# Redesigning a nanobody against a mitochondrial glutaredoxin

A phenylalanine in a loop near the C-terminus marks this site on mitochondrial glutaredoxin-related protein 5 from Tylenchina. It offers an aromatic surface alongside a hydrophobic helical patch and a pair of arginines.

Target sequence: MLKSKLFSSSFIASITHKKSNFNFFHCSGRLLLEDVLKERIENFVKSAPVTVFMKGTQTEPMCGFSRNVKLILDLHRIPFKDFNVLEDEKIREGIKEFSDWPTIPQVYVNGKFVGGADIFMQMHKDGEIHKFFDAEGIPSRFSDKFEKTEG

Starting nanobody sequence: QVQLQESGGGLVQAGGSLRLSCAASGQTFSIALMGWFRQAPGKEREFVALIASIGSPTYYADSVQGRFTISRDNAETTVYLQMNSLKPEDTAVYYCAAEDWSSRSYRLAFDYWGQGTQVTVSS

Structure prediction before any mutation:
Amino acid sequence: MLKSKLFSSSFIASITHKKSNFNFFHCSGRLLLEDVLKERIENFVKSAPVTVFMKGTQTEPMCGFSRNVKLILDLHRIPFKDFNVLEDEKIREGIKEFSDWPTIPQVYVNGKFVGGADIFMQMHKDGEIHKFFDAEGIPSRFSDKFEKTEG
Amino acid sequence: QVQLQESGGGLVQAGGSLRLSCAASGQTFSIALMGWFRQAPGKEREFVALIASIGSPTYYADSVQGRFTISRDNAETTVYLQMNSLKPEDTAVYYCAAEDWSSRSYRLAFDYWGQGTQVTVSS
Repeated sequence: MLKSKLFSSSFIASITHKKSNFNFFHCSGRLLLEDVLKERIENFVKSAPVTVFMKGTQTEPMCGFSRNVKLILDLHRIPFKDFNVLEDEKIREGIKEFSDWPTIPQVYVNGKFVGGADIFMQMHKDGEIHKFFDAEGIPSRFSDKFEKTEG
Repeated sequence: QVQLQESGGGLVQAGGSLRLSCAASGQTFSIALMGWFRQAPGKEREFVALIASIGSPTYYADSVQGRFTISRDNAETTVYLQMNSLKPEDTAVYYCAAEDWSSRSYRLAFDYWGQGTQVTVSS
């Protein structure tokens, strides 16, 4: 039962096992935080069609890579929801493990990781951004529909 | 505020080339997008070519793809349109246009426009 697990020999052994105090707290804390952090990250990436973990916000980007992603999305008139990782160091490090991608910013589209600044910038330079978002069903400024409408 | 001045228009024979220039002045550091539109007599104004800030990606109308090249100088205050293999249907008034990063227009409703320069392609 839950009450007996709280006072089980494993809980008491954790308290009395001083020699591994450093390693035990690190391992236990990390496992608990991973489950909570994973749920928070999943909820955020599902909360809008396009979500971006970035340094700063879309109104005040705090690094050049985050600024570039925001500017590209704005140029294409693609709305997005941002998460400022500078306000939460656990999320900042957790998102890298979640995506298996070592850097910020991170762009998610329809709940799926698309890439960081380098991938997004390369798509931009190749003129592929609007084609990608067309395939995802997200309206954007330079879509093939836009080109035909303007002439 | 941004002011745009086009130059380089004129009369050219079919198959020939022209280079249009658009000099921007004023608060030019805020420009996100610049480019060219054209309007032939009796027709709606149409998109020709655009160049954006950040990596300078370019966008072209299908009718000019492969024949026209848009580019920008090092100071990023002058934009060029190199028009090669010109056809009589390229005859139009060519307008330079620019958009600020603060613009919220979804369409190509640009904030700043030049007065236009005439390009005439004779057969």

All structures and changes in binding described here were predicted by computation, and none was confirmed by measurement. Residues are numbered sequentially along each chain, without an antibody numbering scheme, and every mutation belongs to the binder.

In the starting model, binder Y59 lay against that phenylalanine, target F142. Binder L33, I54 and W101 covered the helical patch formed by target L71, L75 and M121, while binder E99 made salt bridges to target R77 and R141. This nanobody was the first working design, the reference against which variants were compared until one surpassed it.

## 1. Y59K/S103Q

Against the working design, Y59K/S103Q was predicted to be much worse. Binder Y59, in CDR2, had packed on target F142, and S103, in CDR3, had grazed target R77. The variant could not be placed reliably on the target. Trading an aromatic ring for a flexible, charged chain may have removed useful packing, although the two mutations were not separated.

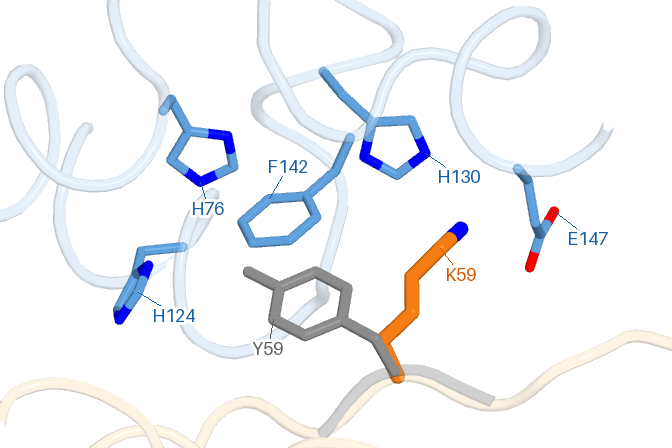
Y59K laid onto the earlier design's pose near target H124, H130 and F142, with the old side chain gray, the new one orange and target residues blue. In every panel, a dashed line is a polar contact in that particular model; the text counts only contacts that most of the models share.

## 2. Y59I/Y106D

The Y59I/Y106D variant was judged strongly detrimental to predicted binding. Its position on the target was uncertain. Isoleucine kept binder position 59 hydrophobic but lacked the flat ring that had met target F142. Binder Y106, in CDR3, had made no steady contact, yet its replacement could also have contributed.

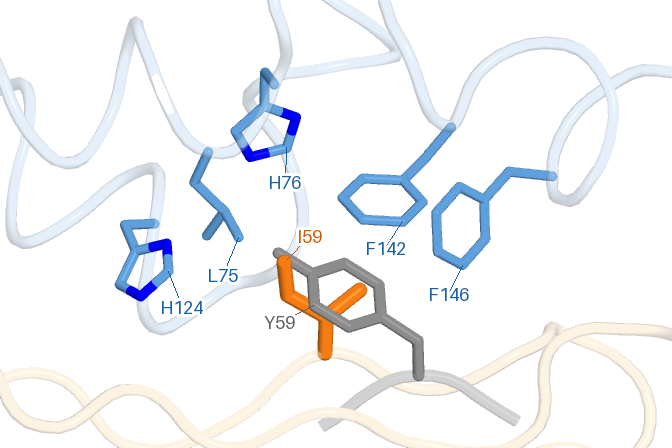
Y59I with target L75, H124, F142 and F146.

## 3. Y106W/F110L

With Y106W/F110L, the binder's predicted hold on the target tightened. Where tyrosine had found no stable partner, W106 packed against target R77, P139, S140 and R141 and made a backbone hydrogen bond to R141. A broad indole ring suits proline and the flat faces of arginine side chains. Binder position 110 lost a marginal contact with target R141.

Elsewhere, binder L33 gained packing on target F142, and binder S105 a backbone hydrogen bond to R141. Tryptophan was the likelier contributor, but it was not tested alone. Both mutations entered the working design.

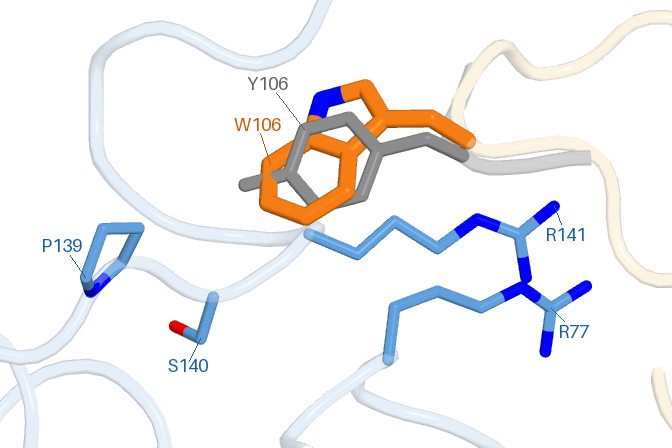
Y106W with target R77, P139, S140 and R141.

## 4. L33V

Variant L33V had a predicted affinity far below that of the working design. Binder L33, in CDR1, had spanned target L75 and F142, but with valine no dependable binding arrangement emerged. The shorter side chain may have been unable to fill the space between them.

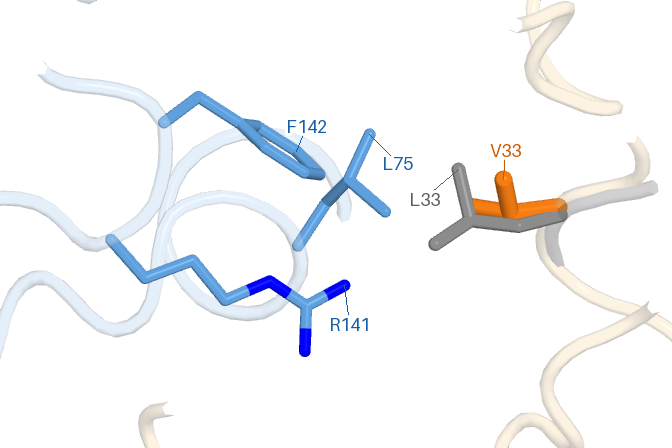
L33V with target L75, R141 and F142.

## 5. L33R/R107Y

Compared with the working design, L33R/R107Y was predicted to bind much more weakly. The model no longer settled on a convincing complex. Arginine put a charge where leucine had met the nonpolar target L75 and F142, a plausible penalty. Binder R107, in CDR3, had made a backbone hydrogen bond to target R141, and the effect of replacing it could not be distinguished.

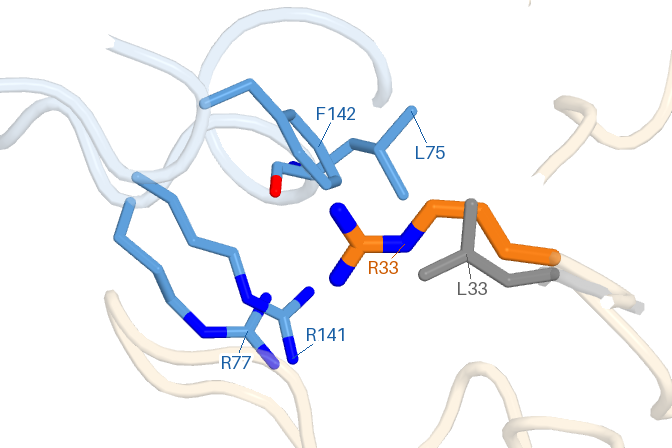
L33R laid onto the earlier design's pose near target L75, R77, R141 and F142.

## 6. L33F/L108G

For L33F/L108G, the computed verdict was severely detrimental. Phenylalanine put a rigid ring in leucine's place against target L75 and F142. Glycine removed the CDR3 side chain that had packed on target F146 and made the backbone more flexible. Either change could explain why the binder lacked a well-defined position.

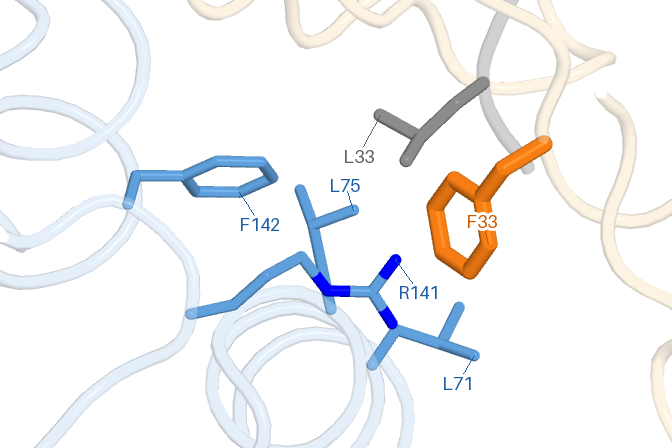
L33F with target L71, L75, R141 and F142.

## 7. G55R/A109V

With G55R/A109V, the modelled grip loosened greatly. Binder G55, in CDR2, had lightly touched target M121, H124 and K125, while A109, in CDR3, had no consistent partner. The variant gave no trustworthy complex. Arginine might have crowded this close approach or been repelled by target K125, though valine might also have disturbed CDR3.

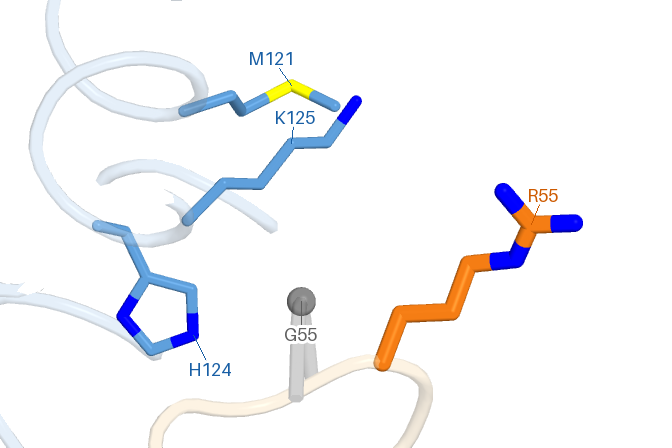
G55R with target M121, H124 and K125.

## 8. A32V

Variant A32V showed a steep fall in predicted affinity. Binder A32, in CDR1, had only brushed target L75, yet valine left the docking uncertain. So slight a contact explained little, although there may have been no room for a branched side chain.

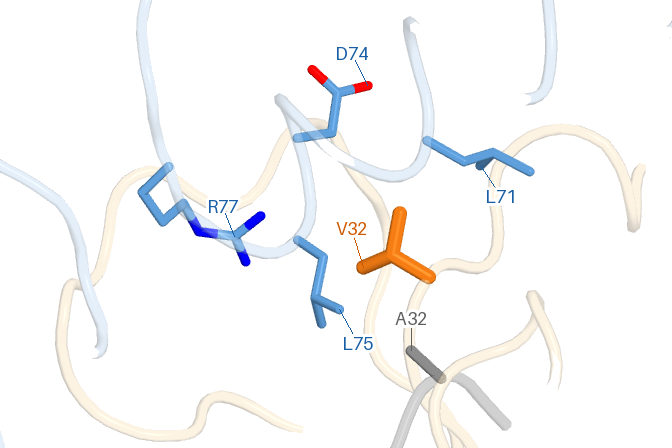
A32V with target L71, D74, L75 and R77.

## 9. I54Y

Set against the working design, I54Y was predicted to be far worse. Binder I54, in CDR2, had nestled among target N68, L71, M121 and H124, with a backbone hydrogen bond to H124. No reliable arrangement was found with tyrosine, whose long, rigid side chain probably fitted poorly where compact isoleucine had sat.

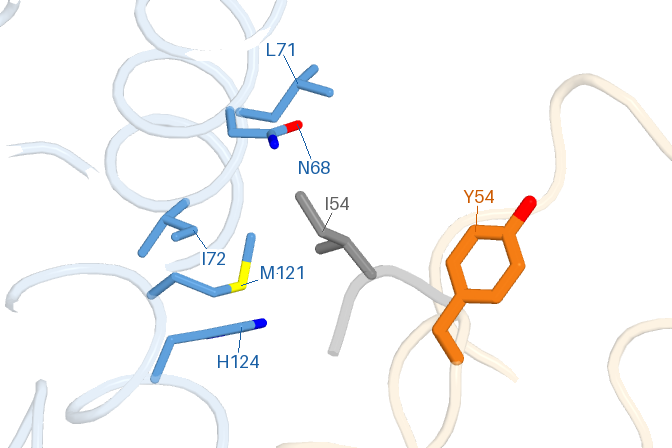
I54Y laid onto the earlier design's pose near target N68, L71, I72, M121 and H124.

## 10. L108P

The L108P variant was rated highly unfavorable for predicted binding. Leucine had rested on target F146, whereas the proline variant had no clear placement. Proline has less reach and restricts the backbone, so it may have altered both that contact and the path of CDR3.

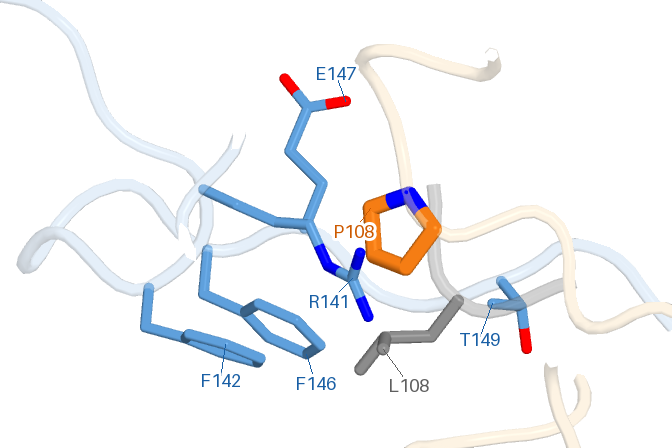
L108P with target R141, F142, F146, E147 and T149.

## 11. L108I

With L108I, the predicted hold weakened sharply. Isoleucine matches leucine in size and hydrophobicity, yet the complex that had brought binder position 108 against target F146 became uncertain. Together with L108P, this suggested a need for leucine's particular shape or backbone preference.

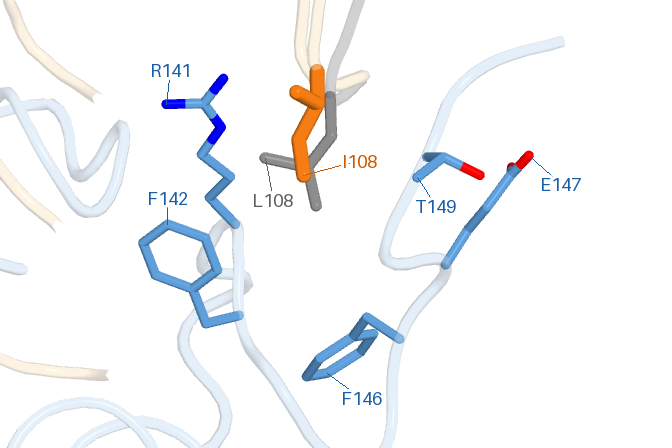
L108I with target R141, F142, F146, E147 and T149.

## 12. S105P

Variant S105P fell well short of the working design in computed affinity. Binder S105, in CDR3, had formed backbone hydrogen bonds with target R77 and R141, but the variant could not be docked with confidence. Proline lacks an amide hydrogen and limits backbone angles, which probably disrupted the geometry of those bonds.

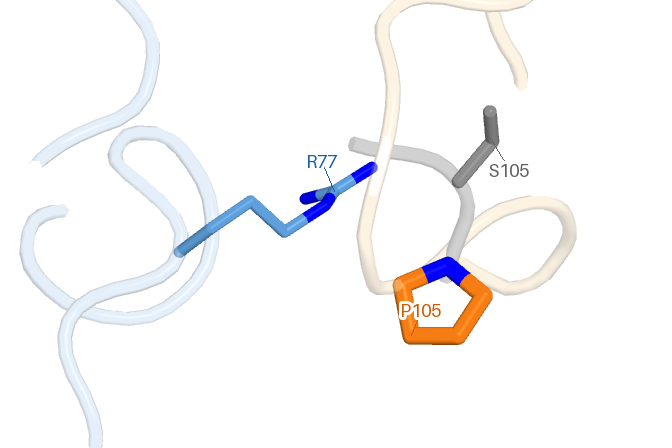
S105P laid onto the earlier design's pose near target R77.

## 13. R107E

Relative to the working design, R107E was predicted to be better. Binder position 107 kept its backbone hydrogen bond to target R141 and gained no new contact. The charge reversal may have suited basic target residues such as R141 and K145, but acidic E147 and E150 were also nearby, so the explanation remained tentative. R107E was carried forward.

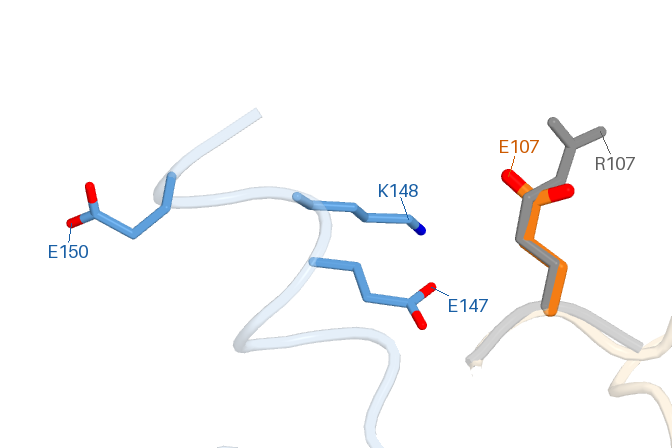
R107E with target E147, K148 and E150.

## 14. I54K/R104K

The prediction for I54K/R104K was strongly detrimental. No convincing complex remained. Lysine brought a charge to the position where binder I54 had packed on target L71 and M121, while binder R104 had only skimmed target R77. I54K was the more likely cause, although it was not isolated.

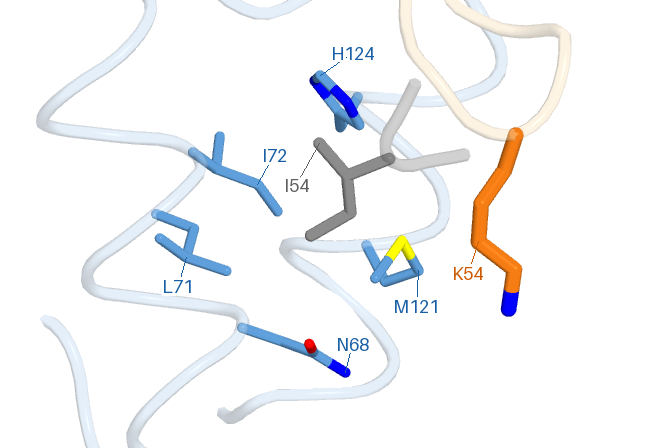
I54K laid onto the earlier design's pose near target N68, L71, I72, M121 and H124.

## 15. L33P/S105K

With L33P/S105K, the binder's computed hold slackened drastically. Its placement became unreliable. Proline could hardly reproduce leucine's reach to target L75 and F142, and lysine added positive charge where the binder backbone had bonded to target R77 and R141. Both were plausible liabilities.

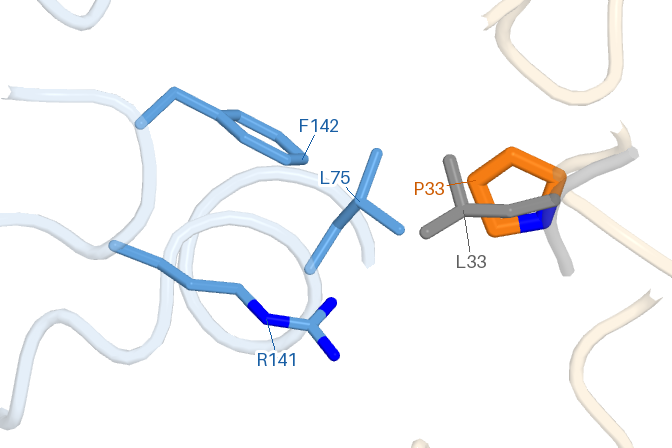
L33P laid onto the earlier design's pose near target L75, R141 and F142.

## 16. L33I

Variant L33I had a much lower predicted affinity than the working design. Isoleucine still packed on target L75 and F142, so the contacts did not account for the loss. Like valine, it branches next to the backbone, which may have made for a poorer fit.

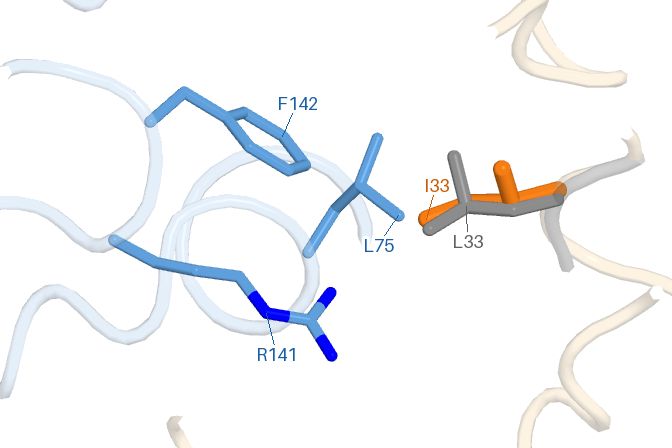
L33I with target L75, R141 and F142.

## 17. S53T/L110F

Against the working design, S53T/L110F was predicted to bind better. L110F restored the original CDR3 phenylalanine, and S53T added a methyl group in CDR2. Neither position contacted the target steadily before or after.

The gains lay elsewhere. Binder Y59 packed on target G127, while target K145 formed a backbone hydrogen bond with binder W106 and a salt bridge with binder E107. One or both mutations may have adjusted the loops indirectly, and both were retained.

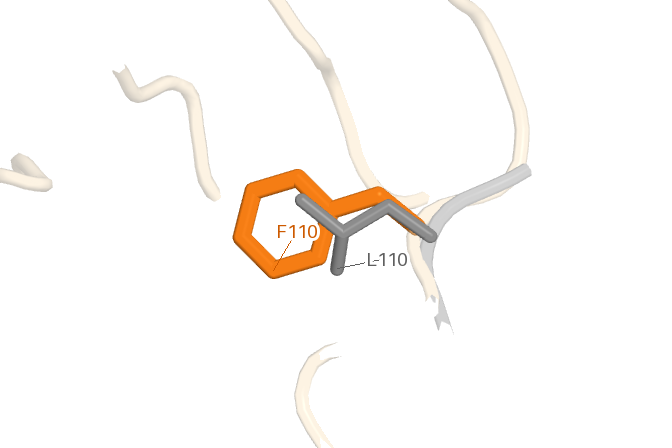
L110F, with no target residue close enough to be drawn.

## 18. L33W/E107Y

The L33W/E107Y variant was judged detrimental to predicted binding. W33 still packed on target L75 and F142. Y107 kept the backbone hydrogen bond to target R141, but exchanged the K145 salt bridge for packing on target E150. Binder I54 also lost packing on target N68 and H124, and binder Y59 on F142. The bulky tryptophan may have displaced CDR2, though the lost charge pair could have mattered too.

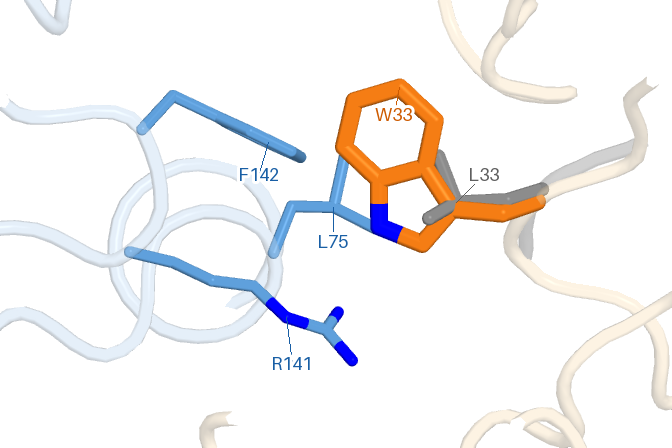
L33W with target L75, R141 and F142.

## The final design

The best design was variant 17, which differed from the start by S53T/Y106W/R107E. It was predicted to bind far better than the starting nanobody, with a confidently modelled interface.

Final nanobody sequence: QVQLQESGGGLVQAGGSLRLSCAASGQTFSIALMGWFRQAPGKEREFVALIATIGSPTYYADSVQGRFTISRDNAETTVYLQMNSLKPEDTAVYYCAAEDWSSRSWELAFDYWGQGTQVTVSS

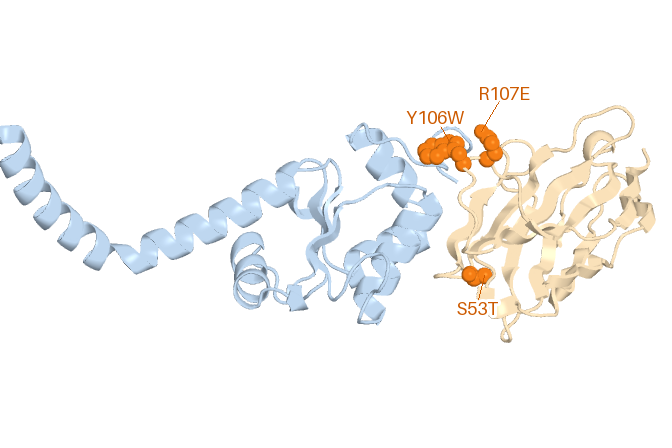
The whole final complex, with the target pale blue, the binder pale orange and side chains that differ from the start shown as orange spheres.

## What the target favors

On the hydrophobic surface, the predictions favored closely fitted side chains. These were leucine at binder position 33 against target L75 and F142, and isoleucine at 54 against target L71, M121 and H124. Binder Y59 covered target G127, H130, F142 and F146, supported by binder F47 and L50, while binder W101 lay on target L71 and L75. Leucine was also preferred at binder position 108, although its packing partner shifted from target F146 to K145.

Around target R77, R141 and K145, the favored design combined tryptophan at binder position 106, glutamates at 99 and 107, and backbone hydrogen bonds from 103 and 105 through 107. Threonine at 53 and phenylalanine at 110 were favored as a pair, without steady target contact.

The predictions argued against proline at binder positions 105 and 108, valine at 32 and tyrosine at 54. Positive charge at 33, 54, 55, 59 or 105 also fared poorly, though only in double mutants. Even conservative changes carried large predicted costs: neither L33 nor L108 tolerated isoleucine, suggesting that shape mattered as well as hydrophobicity.